Designing a minibinder against a bacterial gamma carbonic anhydrase family protein

Target sequence: MIYQLGEKKPRIHPTAYIAPSADVIGDVKIGKYSSLWFHTLARGDVHFIRIGNYTNIQDGTMIHVTQKTAPAILGNYITVGHSAVIHGCTIHDYCLIGMGAIILDGAEIGPYTLVAAGSLVPPGFKTEGGVVIMGHPAKIKGPIGEKEKKMIQVGWQHYKENTLFFSQNLSPLSFEEATSQNKDL

Starting binder sequence: MNKEERKELFAIINFLSKVKNKLYFLEREVEENNGDKEALKIIEQAIDIIDYALQKVFDKLVKVMSQ

All the structures and binding outcomes described here come from computation, and none has been measured.

Q: The starting binder is the current lead. Its Leu54, on helix 2, only grazes the target's Asp93. Is L54E predicted to be deleterious to binding?

A: Yes, severely, and the mutant is dropped. Glu54 puts a negative charge beside Asp93, and repulsion between the carboxylates is the likely cause.

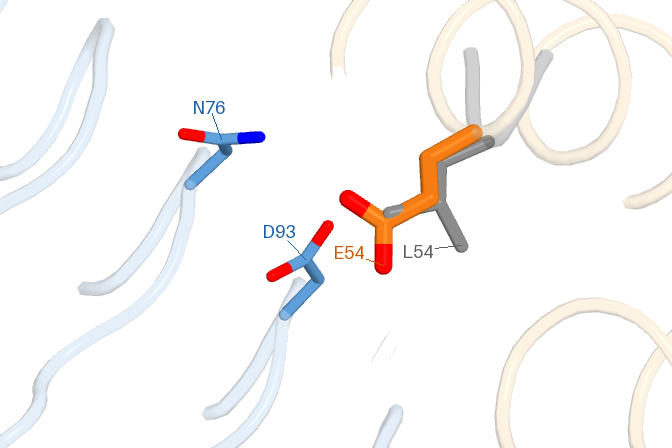
L54E is shown near the target's Asn76 and Asp93, with the old side chain gray, the new one orange and target residues blue. Dashes in these pictures mark polar contacts in a single prediction; the text goes by what most predictions agree on, which may be fewer bonds.

Q: On helix 1, the binder's Asn21 rests against the target's Ile73. On helix 2, Phe58 lies against the target's Asp93, Tyr94 and Pro111, while Met65 meets its Tyr112 and makes side-chain and backbone contact with its Lys149. Would an N21Y, F58L, M65A mutant be expected to bind less well than the current lead?

A: Yes, much less well. Tyr21 adds the target's Thr90, but Leu58 trades Asp93 and Pro111 for Tyr112, and Ala65 loses both of methionine's partners. Shrinking two large hydrophobic side chains probably costs packing, though no single mutation can be blamed.

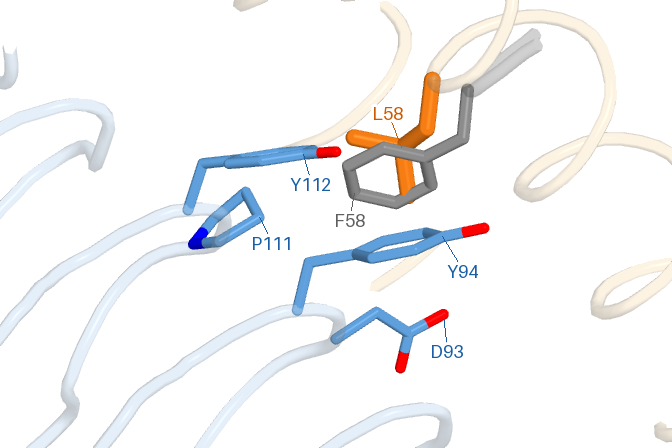
F58L is shown with the target's Asp93, Tyr94, Pro111 and Tyr112.

Q: The binder's Leu61, on helix 2, brushes the target's Tyr112. Is L61M predicted to retain, exceed or fall short of the current lead's binding?

A: It falls short. Met61 makes no lasting contact with the target, but losing so faint a touch hardly explains the result.

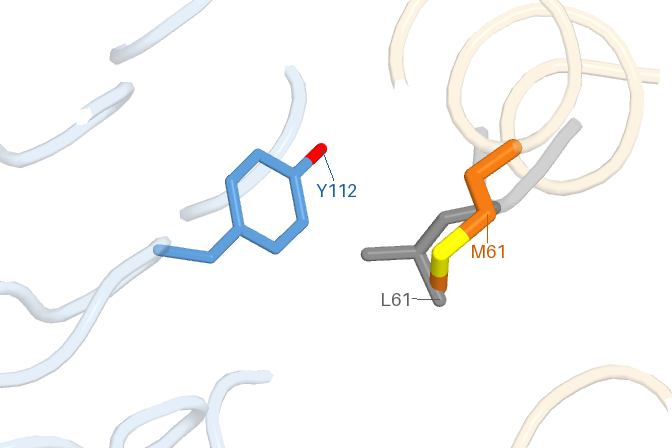
L61M is shown beside the target's Tyr112.

Q: On helix 1, the binder's Ser17 contacts the target's His92, and Arg28 hydrogen-bonds to its His47 and leans on its Phe48. Leu54 sits at the edge of the target's Asp93. Are S17G, R28K and L54K together predicted to be deleterious?

A: No, they are about neutral, and the current lead stays. Lys54 forms a salt bridge with Asp93, and Lys28 forms one with the target's Asp27 while keeping Phe48. However, the His47 bond is gone and Gly17 hardly reaches His92. Gains and losses may cancel.

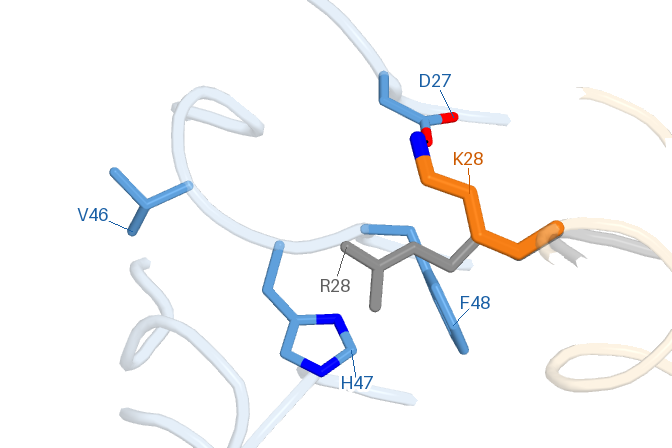
R28K is shown with the target's Asp27, Val46, His47 and Phe48.

Q: The binder's Phe10, on helix 1, covers the target's Pro111, Tyr112, Gly129 and Gly130. Would F10A be expected to bind less well than the current lead?

A: Yes, less well. Ala10 loses this patch, and the binder's Met65 loses its contact with Tyr112 and its backbone hydrogen bond to the target's Lys149. Glycines leave the backbone exposed, offering a surface that a broad ring can probably cover and a methyl group cannot.

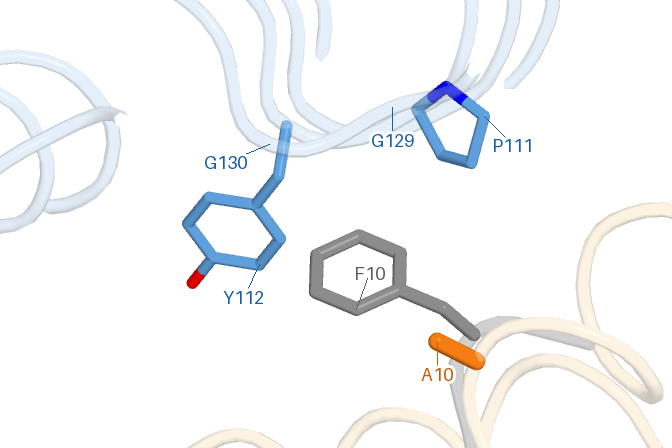
F10A is shown with the target's Pro111, Tyr112, Gly129 and Gly130.

Q: Further along helix 1, the binder's Phe25 nestles against the target's Phe48 and Pro71. Does F25A retain, exceed or fall short of the current lead's predicted binding?

A: It falls far short. Ala25 only skims Phe48 and loses Pro71. With no other contact changing, the ring's burial against these nonpolar residues appears to be a major anchor.

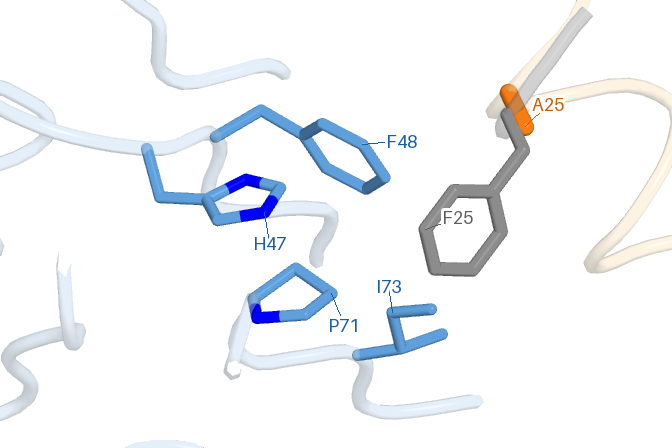
F25A is shown with the target's His47, Phe48, Pro71 and Ile73.

Q: On helix 1, the binder's Lys18 has no stable partner on the target, and Arg28 touches the target's His47 and Phe48. Glu31 forms salt bridges with the target's Arg11 and Arg50 but lies near its Asp27. Is the combination K18R, R28V, E31A predicted to be deleterious?

A: No, it is advantageous, and this mutant becomes the current lead. Val28 keeps the Phe48 contact, while Arg18 and Ala31 make no sustained target contacts. Removing Glu31 may relieve repulsion from Asp27, and a compact hydrophobic residue may suit Phe48, but the mutations share the credit.

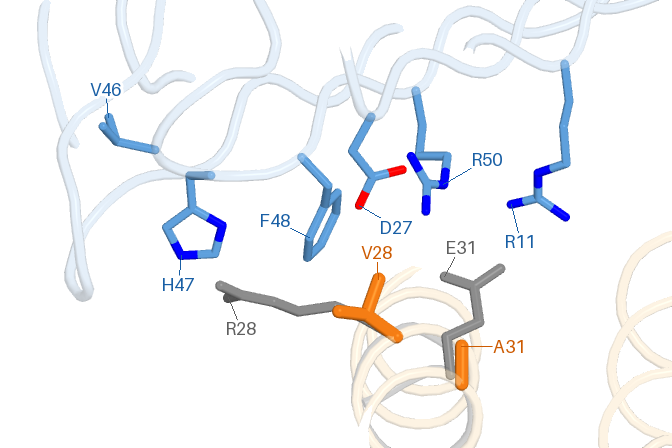
R28V and E31A are shown with the target's Arg11, Asp27, His47, Phe48 and Arg50.

Q: In the current lead, Lys20 on helix 1 forms a salt bridge with the target's Asp93. On helix 2, Gln55 grazes the target's Tyr77, and Phe58 lies against its Asp93, Tyr94 and Pro111. Would a K20Q, Q55R, F58L mutant be expected to bind less well?

A: Yes, far less well. The prediction finds no reliable placement for the binder, so new contacts cannot be read. Losing a charge partner and a ring around Asp93 could be responsible, although Arg55 may contribute too.

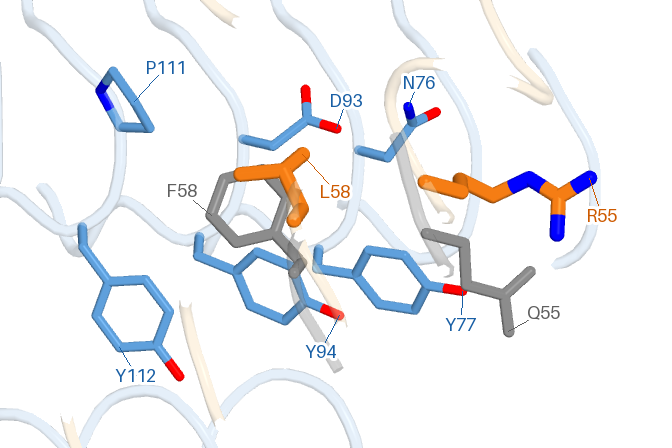
F58L and Q55R are shown with the target's Tyr77, Asp93, Tyr94 and Pro111.

Q: The binder's Val28 rests against the target's Phe48. Is V28L predicted to retain, exceed or fall short of the current lead's binding?

A: It falls short. Leu28 still touches Phe48, so the contacts give no clear reason. Valine's shorter shape may simply fit better.

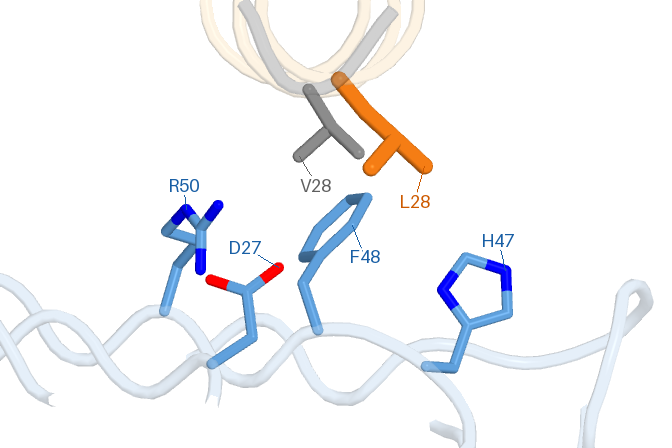
V28L is shown with the target's Asp27, His47, Phe48 and Arg50.

Q: The binder's Glu27, on helix 1, forms salt bridges with the target's Arg11 and Arg50. Is E27V predicted to be deleterious?

A: Yes, it is. Val27 loses both bridges and only brushes the target's Phe48, while contacts rearrange back along the helix at the binder's Asn14, Ser17 and Asn21. The carboxylate probably helps hold this helix in place against the arginines.

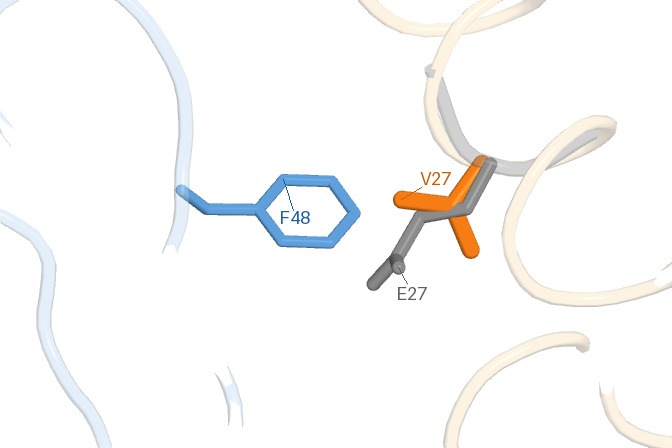
E27V is shown near the target's Phe48, with the old binder laid onto the new pose.

Q: The binder's Phe10 covers the target's Pro111, Tyr112, Gly129 and Gly130, Ser17 meets its His92, and Leu54 grazes its Asp93. Would an F10I, S17T, L54I mutant be expected to bind less well than the current lead?

A: Yes, less well. Thr17 and Ile54 touch what their predecessors did, but Ile10 keeps only Gly129, and the binder's Phe58 slips off Asp93 and Pro111. Given F10A, the missing ring is a likely contributor, though it is not isolated here.

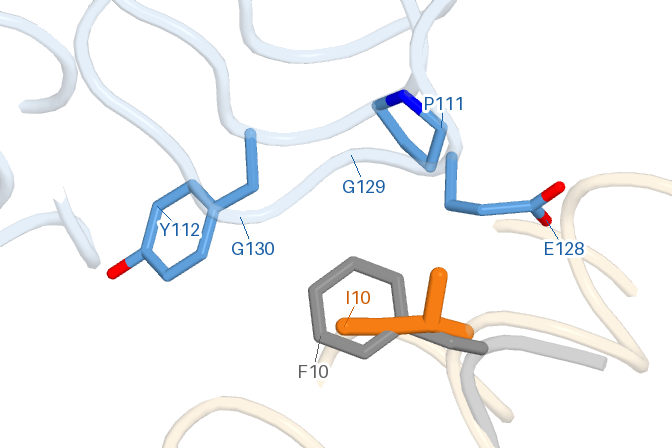
F10I is shown with the target's Pro111, Tyr112, Glu128, Gly129 and Gly130.

Q: The binder's Leu54 lightly touches the target's Asp93. Near the end of helix 2, Met65 lies against the target's Tyr112, Ile144 and Lys149, with a backbone hydrogen bond to the lysine, and Ser66 skims its Glu146 and Lys149. Does an L54G, M65E, S66Y mutant retain, exceed or fall short of the current lead's predicted binding?

A: It falls far short. Glu65 gains a salt bridge to Lys149 and Tyr66 a hydrogen bond to the target's Gln153, but methionine's packing is lost and Gly54 leaves the target. Exposed polar contacts may be poor payment for hydrophobic burial, and glycine may also loosen the helix.

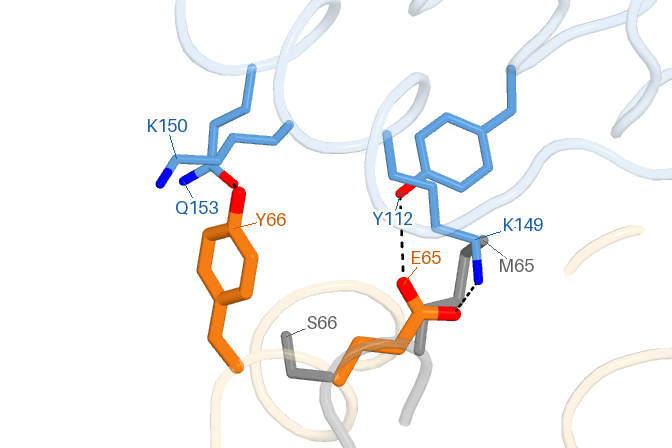
M65E and S66Y are shown with the target's Tyr112, Lys149 and Gln153, with the old binder laid onto the new pose.

Q: The binder's Val28 has the target's Phe48 as its partner. Is V28K predicted to be deleterious?

A: Yes, deleterious. Lys28 keeps Phe48 and also reaches the target's His47, so lost contacts are not the explanation. As with leucine, a longer side chain seems to suit this spot less well than valine.

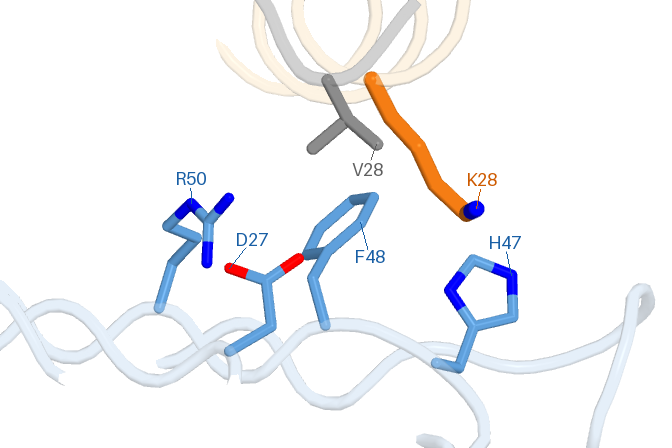
V28K is shown with the target's Asp27, His47, Phe48 and Arg50.

Q: On helix 1, the binder's Asn14 touches the target's Pro111 and hydrogen-bonds to the backbone of its Glu128. Glu27 pairs with the target's Arg11 and Arg50, and Phe58 contacts its Asp93, Tyr94 and Pro111. Would an N14I, E27D, F58I mutant be expected to bind less well than the current lead?

A: Yes, less well. Ile14 cannot make the hydrogen bond, the shorter aspartate at binder position 27 reaches only Arg11, and Ile58 loses Pro111. Any of these losses could contribute.

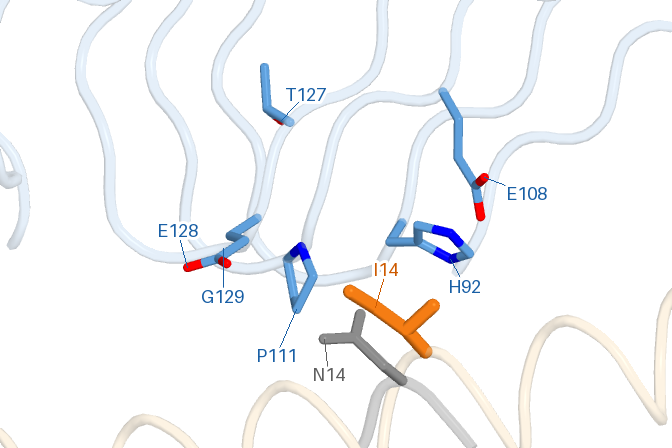
N14I is shown with the target's His92, Pro111, Glu128 and Gly129.

Q: The binder's Gln55 makes only glancing contact with the target's Tyr77. Is Q55G predicted to retain, exceed or fall short of the current lead's binding?

A: It roughly retains it, and the current lead is unchanged. Gly55 loses the contact, which suggests that it contributes little.

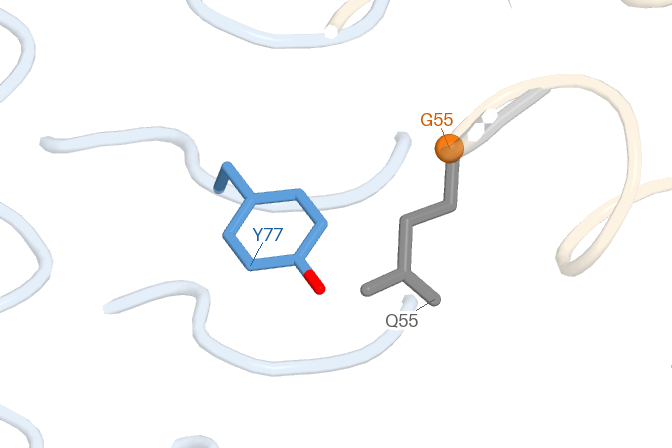
Q55G is shown beside the target's Tyr77.

Q: The binder's Leu54 still just grazes the target's Asp93. Is L54K alone predicted to be deleterious?

A: No, it is advantageous, and the mutant becomes the current lead. Lys54 forms a salt bridge with Asp93. The binder's Gln55 gains a hydrogen bond to the target's Tyr94 and Phe58 reaches its Tyr112, while Phe10, Asn14 and Ser17 each give up some packing. Since glutamate here does much worse, charge complementarity is the likely reason. The earlier neutral mutant containing L54K may have had this benefit masked by its other mutations.

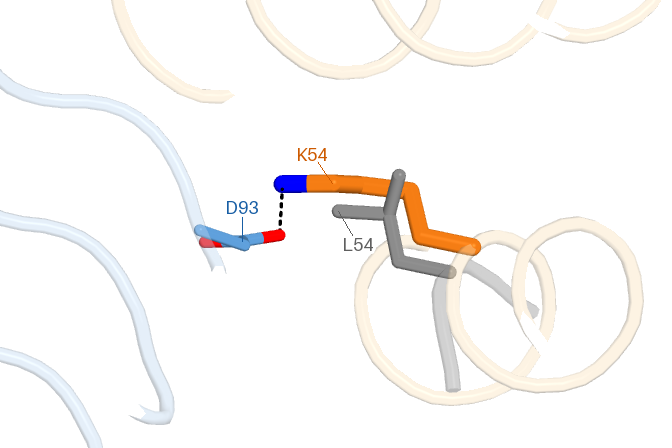
L54K is shown beside the target's Asp93.

Q: The binder's Glu27 pairs with the target's Arg11 and Arg50, Gln55 now hydrogen-bonds to its Tyr94, and Leu61 brushes its Tyr112. Would an E27Q, Q55S, L61K mutant be expected to bind less well than the current lead?

A: Yes, much less well. Gln27 hardly reaches Arg11, and neither Ser55 nor Lys61 holds on to the target. Glutamine has glutamate's length without its charge, so the result fits a need for an acid here, although the other mutations may add to the damage.

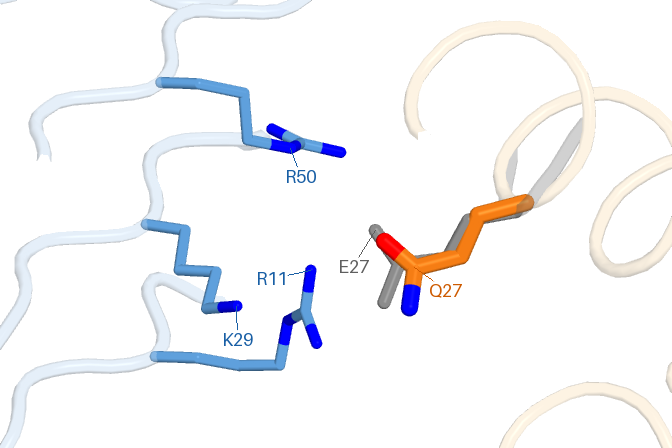
E27Q is shown with the target's Arg11, Lys29 and Arg50.

Q: The binder's Lys56, on helix 2, has no lasting contact with the target. Does K56L retain, exceed or fall short of the current lead's predicted binding?

A: It about retains it and is not carried forward. Leu56 also stays clear of the target, which probably explains the tolerance. A new hydrogen bond from the binder's Ser66 to the target's Lys149 brings no evident benefit.

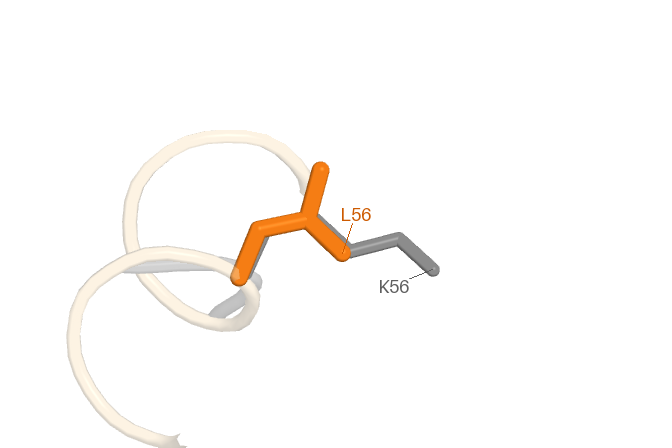
K56L is shown with no target residue close enough to be drawn.

The best design overall carries K18R, R28V, E31A and L54K. It is predicted to bind far better than the starting binder, with a confidently modelled interface.

Final binder sequence: MNKEERKELFAIINFLSRVKNKLYFLEVEVAENNGDKEALKIIEQAIDIIDYAKQKVFDKLVKVMSQ

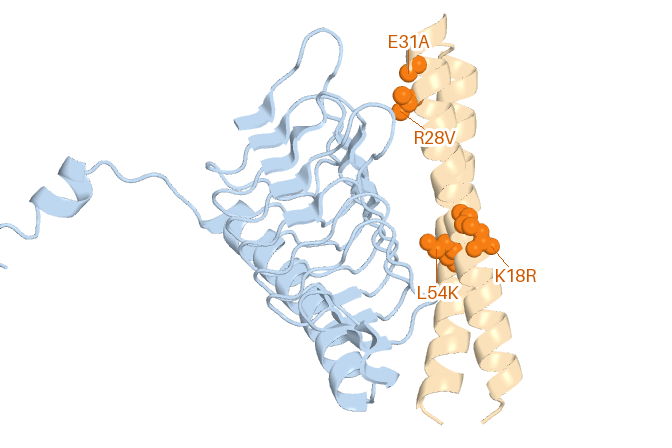
The final complex is shown with the target pale blue, the binder pale orange and the side chains that differ from the start as orange spheres.

Against this target, the predictions favor large hydrophobic side chains at separate patches. On helix 1, keep Phe25 against the target's Phe48 and Pro71, and Phe10 over its Pro111, Gly129 and Gly130. On helix 2, Phe58 against the target's Tyr94 and Pro111 and Met65 against its Tyr112 and Lys149 also appear worth keeping, though they are changed only in combinations. The binder's Tyr24, Glu44 and Asp51 make interface contacts but remain untested.

The predictions also favor matched charges, with the binder's Glu27 facing the target's Arg11 and Arg50, and Lys54 facing its Asp93. Binder position 28 does better with compact valine than with leucine or lysine, and position 61 with leucine than with methionine. Position 31 can do without its salt bridges, and positions 55 and 56 tolerate the single mutations tried. Avoid placing an acid beside the target's Asp93, removing the charge of the binder's Glu27, or shrinking the aromatic anchors.